Student: What are we starting from?

Tutor: The target is a DUF4298 domain-containing protein from Bacteroides heparinolyticus: MEKEDFKHVSQMESILDRHSALLEQMSDLLERFDKSQEEYKQLREYYHSEQYLIDVQQADRGKIPAGVKCGVLSEDAVYNMIGDNYDTAVRMLEVATGILKAH

The starting design is a 74-residue minibinder: NLIEIVRRIAKITNSAIKRRLRELMRRLEEVEEAGAGSGEESEEERELREAALETWQLYIAVRFSFRFIIRALQ

Predicted starting complex, target first:
Amino acid sequence: MEKEDFKHVSQMESILDRHSALLEQMSDLLERFDKSQEEYKQLREYYHSEQYLIDVQQADRGKIPAGVKCGVLSEDAVYNMIGDNYDTAVRMLEVATGILKAH
Amino acid sequence: NLIEIVRRIAKITNSAIKRRLRELMRRLEEVEEAGAGSGEESEEERELREAALETWQLYIAVRFSFRFIIRALQ
Repeated sequence: MEKEDFKHVSQMESILDRHSALLEQMSDLLERFDKSQEEYKQLREYYHSEQYLIDVQQADRGKIPAGVKCGVLSEDAVYNMIGDNYDTAVRMLEVATGILKAH
Repeated sequence: NLIEIVRRIAKITNSAIKRRLRELMRRLEEVEEAGAGSGEESEEERELREAALETWQLYIAVRFSFRFIIRALQ
């Protein structure tokens, strides 16, 4: 029998390989994202804090040394990240629901 | 449409809270400069600092509230 007679098997194996690789990557990323929520909470708490306002005030006064990154003190960076974290959670529910409904 | 009305209200509300925060921070800076030689925080300085923090936390909460409402309407 010729290899061409089994082209459909090769096509299915290719799908298996790609989807299995995606599942491995997704599992790793979900674990890292879950563990990252602790540090995310710490950053979120800082953003709501009096210390954040103090630090912003010092930045406005030019007191932050050159070489110290302070993008975290921008008005929108942390706000946007918090919103993106929530939107990501919503998207995860949407994708998971779609998978389960099709099962 | 409703989404556009809500966006306009959000812009007005967020701008008003932000203006109040800037005024509180400016006033705090004036009071801090007036007391620079004492080394102790005055009651007025403490009250302004608390008001600024409350206003900042309100600003964050209101911005997220409008974000959620607009997303829910889409």

Student: Where do they meet?

Tutor: The target's site is mostly helical. One stretch runs from Tyr47 to Arg61. Another runs from the loop residues Glu75 and Asp76 into a helix bearing Tyr79, Ile82, Gly83, Asp84, Tyr86 and Asp87. The binder's second helix makes most of the contacts, with help from its first. All structures and binding outcomes here are predictions from modeled complexes, not measurements.

Student: What happens when the binder takes Ala34Glu, Phe64Met and Phe68Tyr?

Tutor: The calculation favors this variant, and it becomes the running best. Position 34, in the first helix, has no steady contact before or after. In the second helix, Met64 lies against target Tyr79 and Ile82, and Tyr68 against target Tyr86, as the phenylalanines did. Elsewhere, binder Glu32 gains a hydrogen bond to target Gln57, and binder Arg63 gains hydrogen bonds to target Tyr47 and the Glu75 backbone. This comparison alone cannot credit any one mutation.

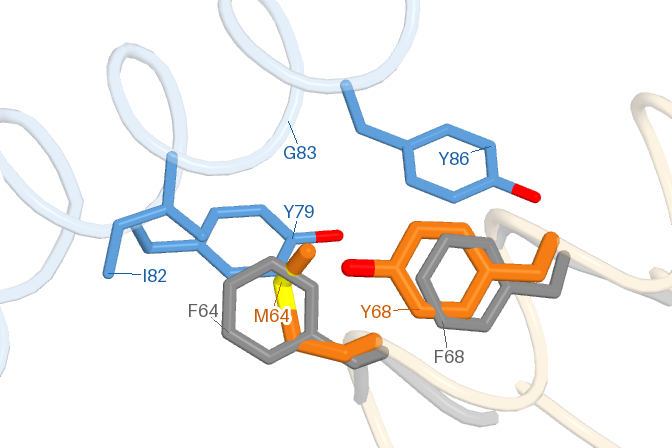
Phe64Met and Phe68Tyr beside target Tyr79, Ile82 and Tyr86, with old side chains gray, new ones orange and target residues blue. Throughout, dashed lines are the polar contacts of just the one model drawn; the text follows the consensus of the predictions, so the two can differ.

Student: What about Arg67Ser, in the second helix?

Tutor: Predicted affinity is lower. Arg67 lies over target Gly83 and forms salt bridges with Asp84 and Asp87, whereas serine only grazes target Tyr79. Binder Arg71 also loses its packing on target Asp87 and Val90. A short, neutral side chain probably cannot replace a long, positive one at this acidic patch.

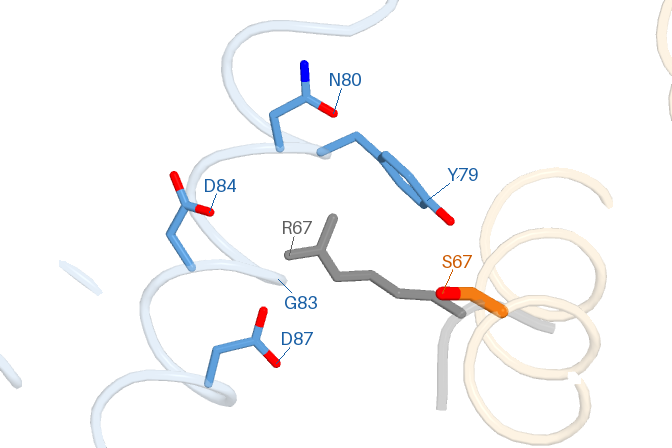
Arg67Ser with target Tyr79, Gly83, Asp84 and Asp87.

Student: How do Tyr59Lys, Ile60Leu and Tyr68Ile fare together?

Tutor: They bring a large predicted loss. Tyr59 packs against target Glu75 and hydrogen-bonds to it, and lysine substitutes a salt bridge. Leu60 still meets target Tyr47 and His48, and Ile68 still meets target Tyr86. However, binder Arg63 loses its bond to Tyr47, and binder Lys18 its packing on Glu75. The fit may be poorer despite the same partners, but the blame cannot be divided.

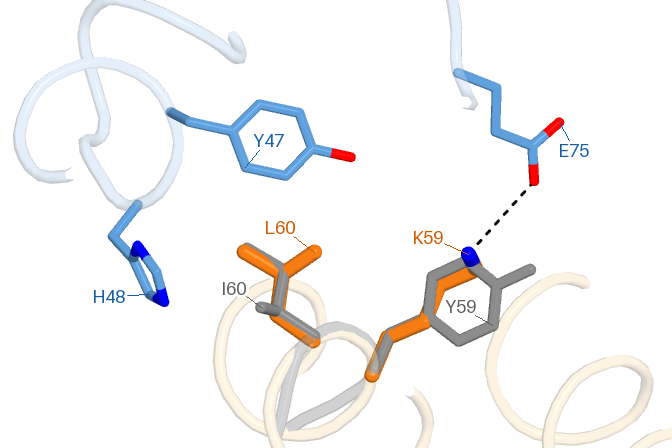
Ile60Leu and Tyr59Lys with target Tyr47, His48 and Glu75.

Student: And Arg46Phe, Ile60Phe and Arg67Glu?

Tutor: The calculation strongly disfavors them, and the binder has no reliable placement, so there are no new contacts to read. Arg46 had no steady partner. Plausibly, phenylalanine crowds the space Ile60 fills beside target Tyr47 and His48, while Glu67 faces like charges at target Asp84 and Asp87.

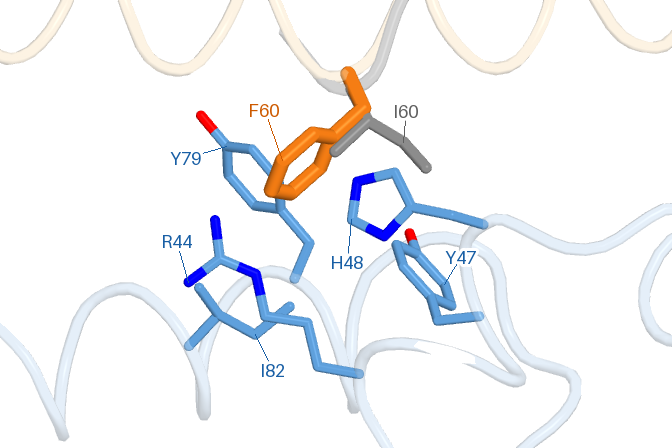
Ile60Phe among target Arg44, Tyr47, His48, Tyr79 and Ile82.

Student: Suppose we make Arg63Ile, Arg67Gln and Arg71Phe.

Tutor: That variant is far inferior by the score, and its position on the target is again uncertain. In the running best, Arg63 forms a salt bridge with target Asp76 and engages Tyr47, Glu75 and Tyr79, while Arg67 and Arg71 serve the target's Asp84 and Asp87 patch. Removing their charge likely leaves this acidic surface without suitable partners.

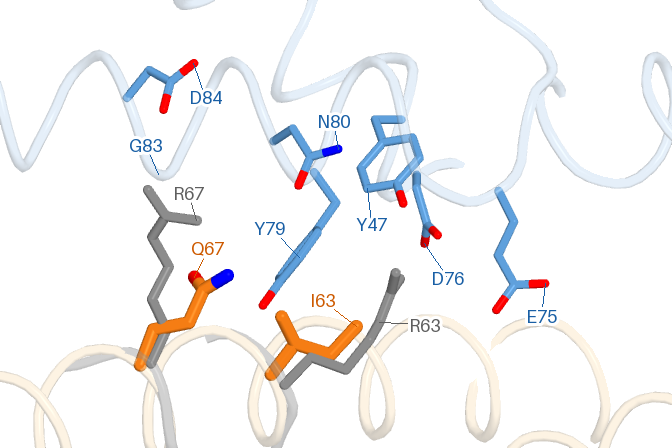
Arg63Ile and Arg67Gln, laid onto the earlier design's pose, near target Asp76, Tyr79 and Asp84.

Student: What does Leu53Phe do alone?

Tutor: It is predicted to weaken binding greatly. The binder's Leu53, in the second helix, nestles against target Ser49, Glu50 and Leu53. Phenylalanine keeps Ser49 and Glu50 but loses the target leucine. Binder Gln57 also loses its hydrogen bond to the target's His48 backbone, and binder Lys18 and Tyr59 stop packing on target Glu75. I infer that the rigid ring fits poorly and shifts the binder.

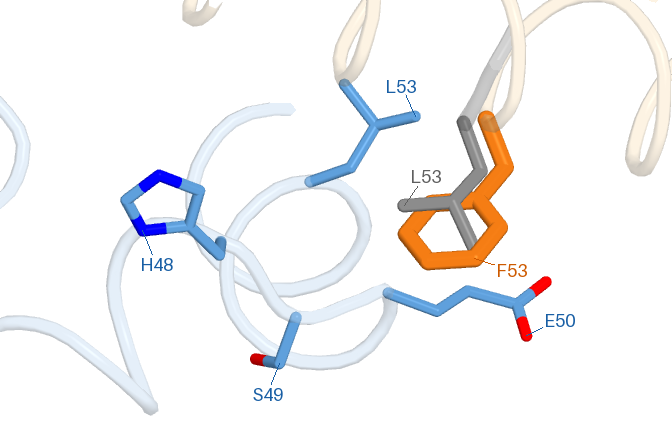
Leu53Phe with target His48, Ser49, Glu50 and Leu53.

Student: How about Ile60Gln, Met64Phe and Arg71Thr?

Tutor: The result is a predicted loss. Gln60 and Phe64 keep the same target neighbors, although glutamine brings a polar group to the rings of Tyr47 and His48. Thr71 makes a hydrogen bond to target Asp87, giving up arginine's salt bridge and its packing on Asp87 and Val90. Any of these mutations could contribute.

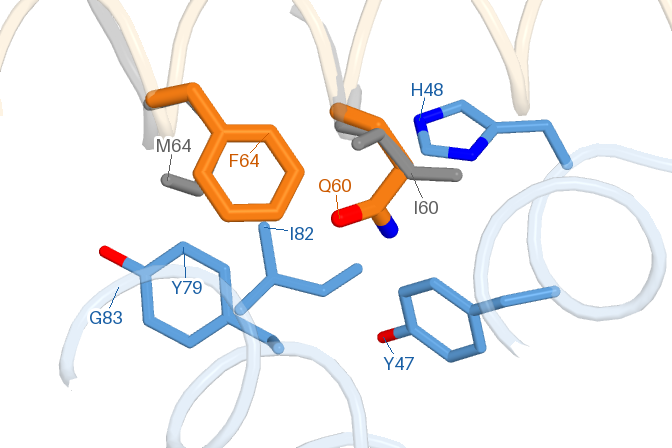
Met64Phe and Ile60Gln with target Tyr47, His48, Tyr79 and Ile82.

Student: What about Met64Val?

Tutor: Valine is disfavored by the calculation. Methionine reaches both Tyr79 and Ile82 on the target, but valine reaches only Tyr79. It is nonpolar too, so the likely problem is its short, branched shape.

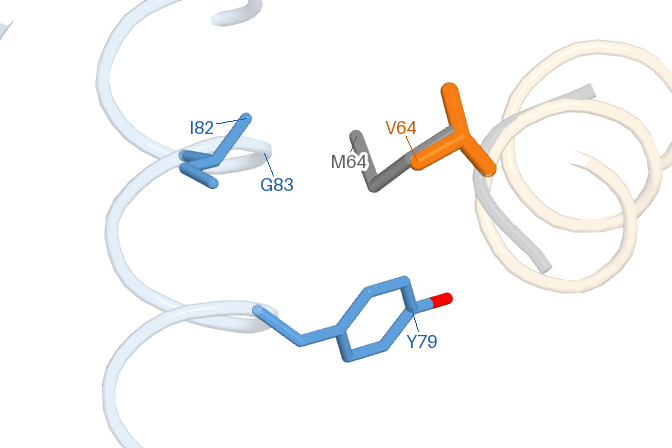
Met64Val with target Tyr79, Ile82 and Gly83.

Student: And Met64Phe by itself?

Tutor: This is inferior by the score too. Phenylalanine touches both target Tyr79 and Ile82, so reach is not the whole story. The hydrogen bonds that binder Glu32 and Arg63 gained in the first variant disappear, suggesting that flexible methionine lets the binder settle better. This reversal also supports giving Phe64Met some credit for that earlier gain.

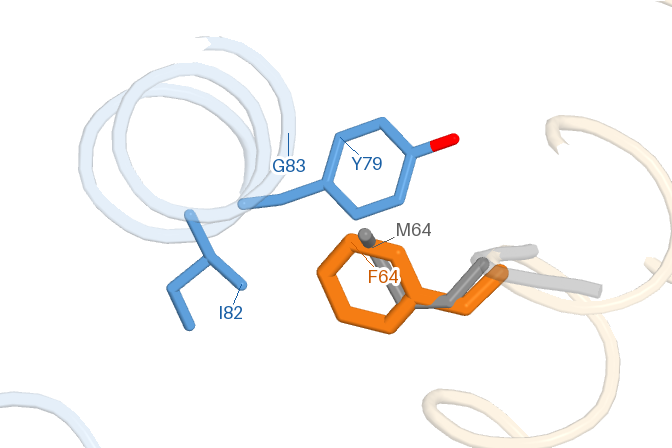
Met64Phe with target Tyr79, Ile82 and Gly83.

Student: What follows from Leu28Pro, Tyr59Phe and Arg67Glu?

Tutor: Predicted affinity is much lower. Leu28 only brushes target Gln57, and proline, which has no steady contact, may distort the first helix. Phe59 still rests on target Glu75 but lacks the hydroxyl for a hydrogen bond. Glu67 gives up the salt bridges to target Asp84 and Asp87 and hydrogen-bonds to Tyr79 instead. Each is a plausible cost.

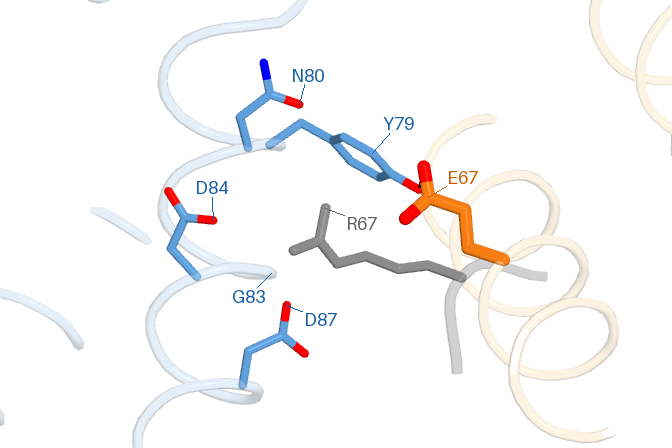
Arg67Glu with target Tyr79, Gly83, Asp84 and Asp87.

Student: How does Met64Gln compare?

Tutor: It is predicted to weaken binding. Glutamine retains target Tyr79 but loses Ile82. It is flexible and nearly methionine's length, so its polar tip is the likely mismatch. Taken together, the substitutions suggest that this spot wants reach, flexibility and nonpolar character.

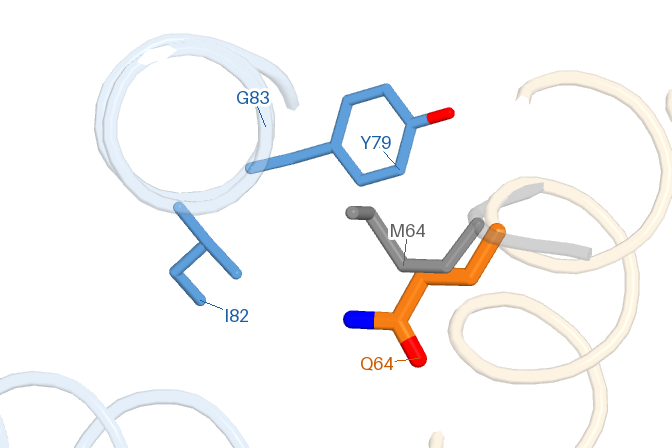
Met64Gln with target Tyr79, Ile82 and Gly83.

Student: What happens with Ile60Trp?

Tutor: The calculation disfavors it heavily. Tryptophan keeps target Tyr47 and His48, adds packing on Ile82 and hydrogen-bonds to His48, while binder Leu53 loses touch with target Ser49. The added contacts do not explain the outcome. Perhaps the bulky ring strains the surrounding fit.

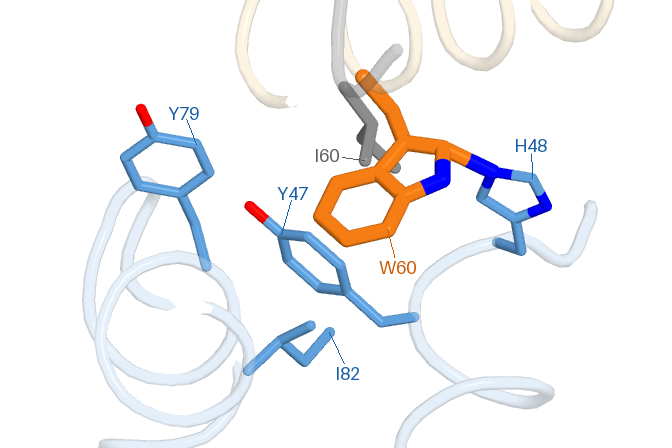
Ile60Trp with target Tyr47, His48, Tyr79 and Ile82.

Student: And Arg49Lys, in the second helix?

Tutor: Predicted affinity is essentially unchanged, and the running best keeps arginine. In this comparison Arg49 only skims target Glu50 and Ile54, and lysine skims Glu50. Keeping the charge at such a light contact probably changes little.

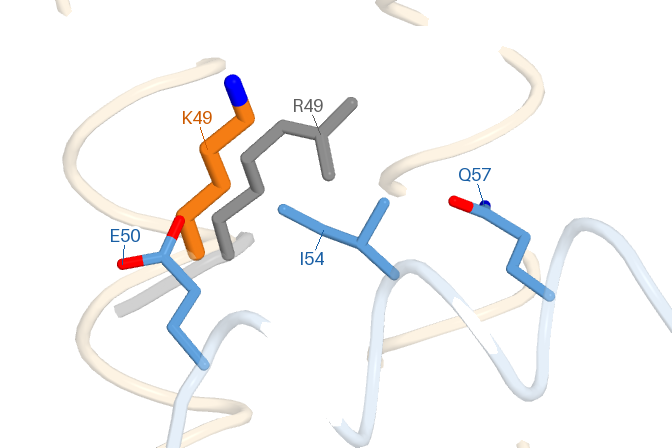
Arg49Lys with target Glu50, Ile54 and Gln57.

Student: What does Glu32Gln do in the first helix?

Tutor: It gives a predicted gain and joins the running best. Glu32 hydrogen-bonds to target Gln57 and forms a salt bridge with target Arg61, while Gln32 hydrogen-bonds to both. An amide can donate as well as accept, and it may cost less to draw out of water. With binder Glu29 also near Arg61, another negative charge may be unnecessary.

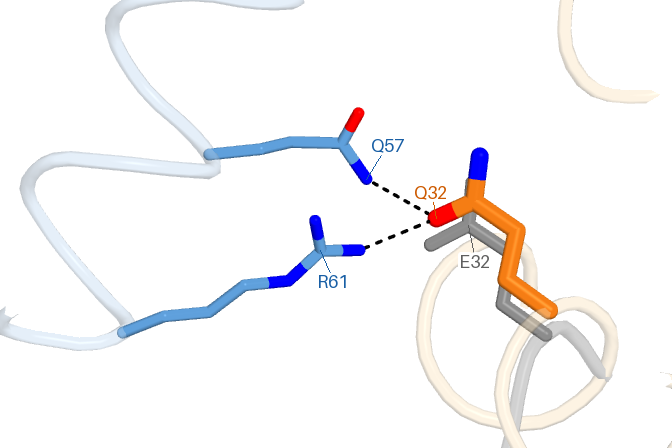
Glu32Gln with target Gln57 and Arg61.

Student: How do Arg49Asn, Ala52Met and Tyr68Trp fare?

Tutor: They are far inferior by the score. Arg49, here modeled in a salt bridge with target Glu50, gives way to an asparagine that hardly reaches it. Met52 brushes target Leu53 and Gln57, where alanine brushed only Leu53, and Trp68 stays against target Tyr86. In the first helix, binder Met25 and Gln32 lose target Gln57, and Glu29 loses target Arg61. Added bulk may displace that helix, but no mutation is isolated.

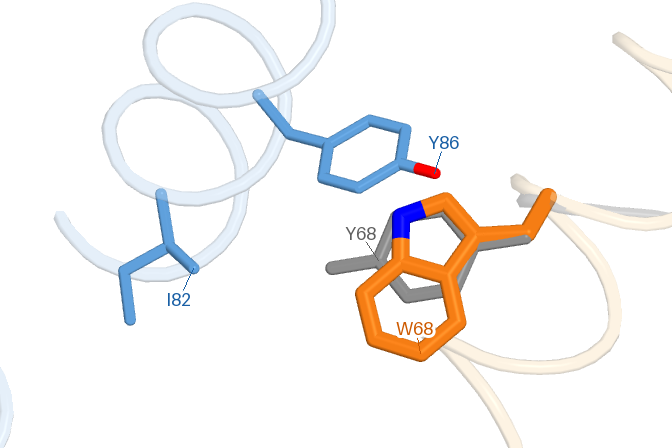
Tyr68Trp with target Ile82 and Tyr86.

Student: What about Glu23Gln, Glu29Asp and Leu58Phe?

Tutor: These are predicted to strengthen binding, and all are carried forward. Position 23 in the first helix and position 58 in the second have no steady target contact before or after. Asp29 keeps glutamate's salt bridge to target Arg61 with a shorter side chain. The contacts do not explain the gain or single out a mutation.

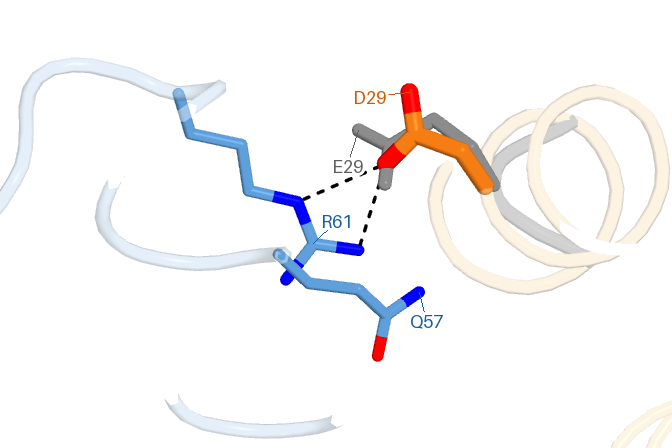
Glu29Asp with target Gln57 and Arg61.

Student: Which design comes out best overall?

Tutor: That last variant, which carries Glu23Gln, Glu29Asp, Glu32Gln, Ala34Glu, Leu58Phe, Phe64Met and Phe68Tyr. Its modeled interface is confident, and its predicted affinity is far higher than the starting design's.

Its sequence is: NLIEIVRRIAKITNSAIKRRLRQLMRRLDEVQEEGAGSGEESEEERELREAALETWQFYIAVRMSFRYIIRALQ

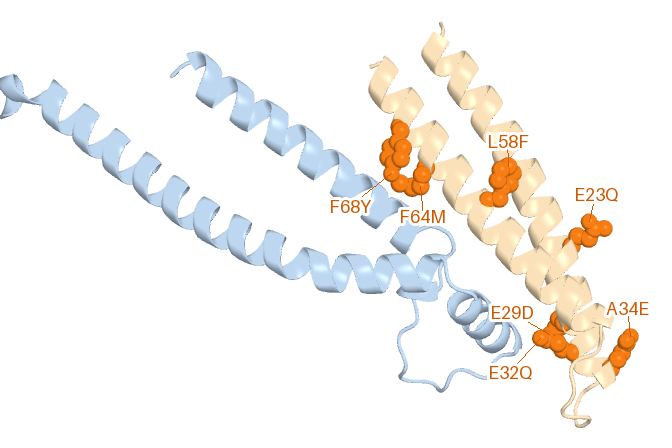
The final complex, with the target pale blue, the binder pale orange and side chains that differ from the start as orange spheres.

Student: So what does this target want from a binder?

Tutor: The predictions favor a second helix that combines closely fitted nonpolar side chains with long positive ones. Binder Leu53 suits the spot by target Ser49, Glu50 and Leu53, Ile60 suits target Tyr47 and His48, and flexible Met64 spans target Tyr79 and Ile82. Binder Arg63, Arg67 and Arg71 meet target Asp76, Asp84 and Asp87, although only Arg67 is tested alone.

The favored design also keeps Tyr59 on target Glu75 and Tyr68 on target Tyr86, both varied only alongside other mutations. Binder Trp56 against target Tyr47, Tyr52 and Leu53, and binder Gln57 at the target's His48 backbone, are never varied. On the first helix, the predictions favor neutral Gln32 by target Gln57 and Arg61, with an acidic residue retained at 29. Position 49 accepts arginine or lysine.

They argue against large rings at binder positions 53 and 60, against short, polar or rigid replacements for Met64, and against removing positive charge opposite the target's aspartates. An added contact or salt bridge does not by itself promise a predicted gain.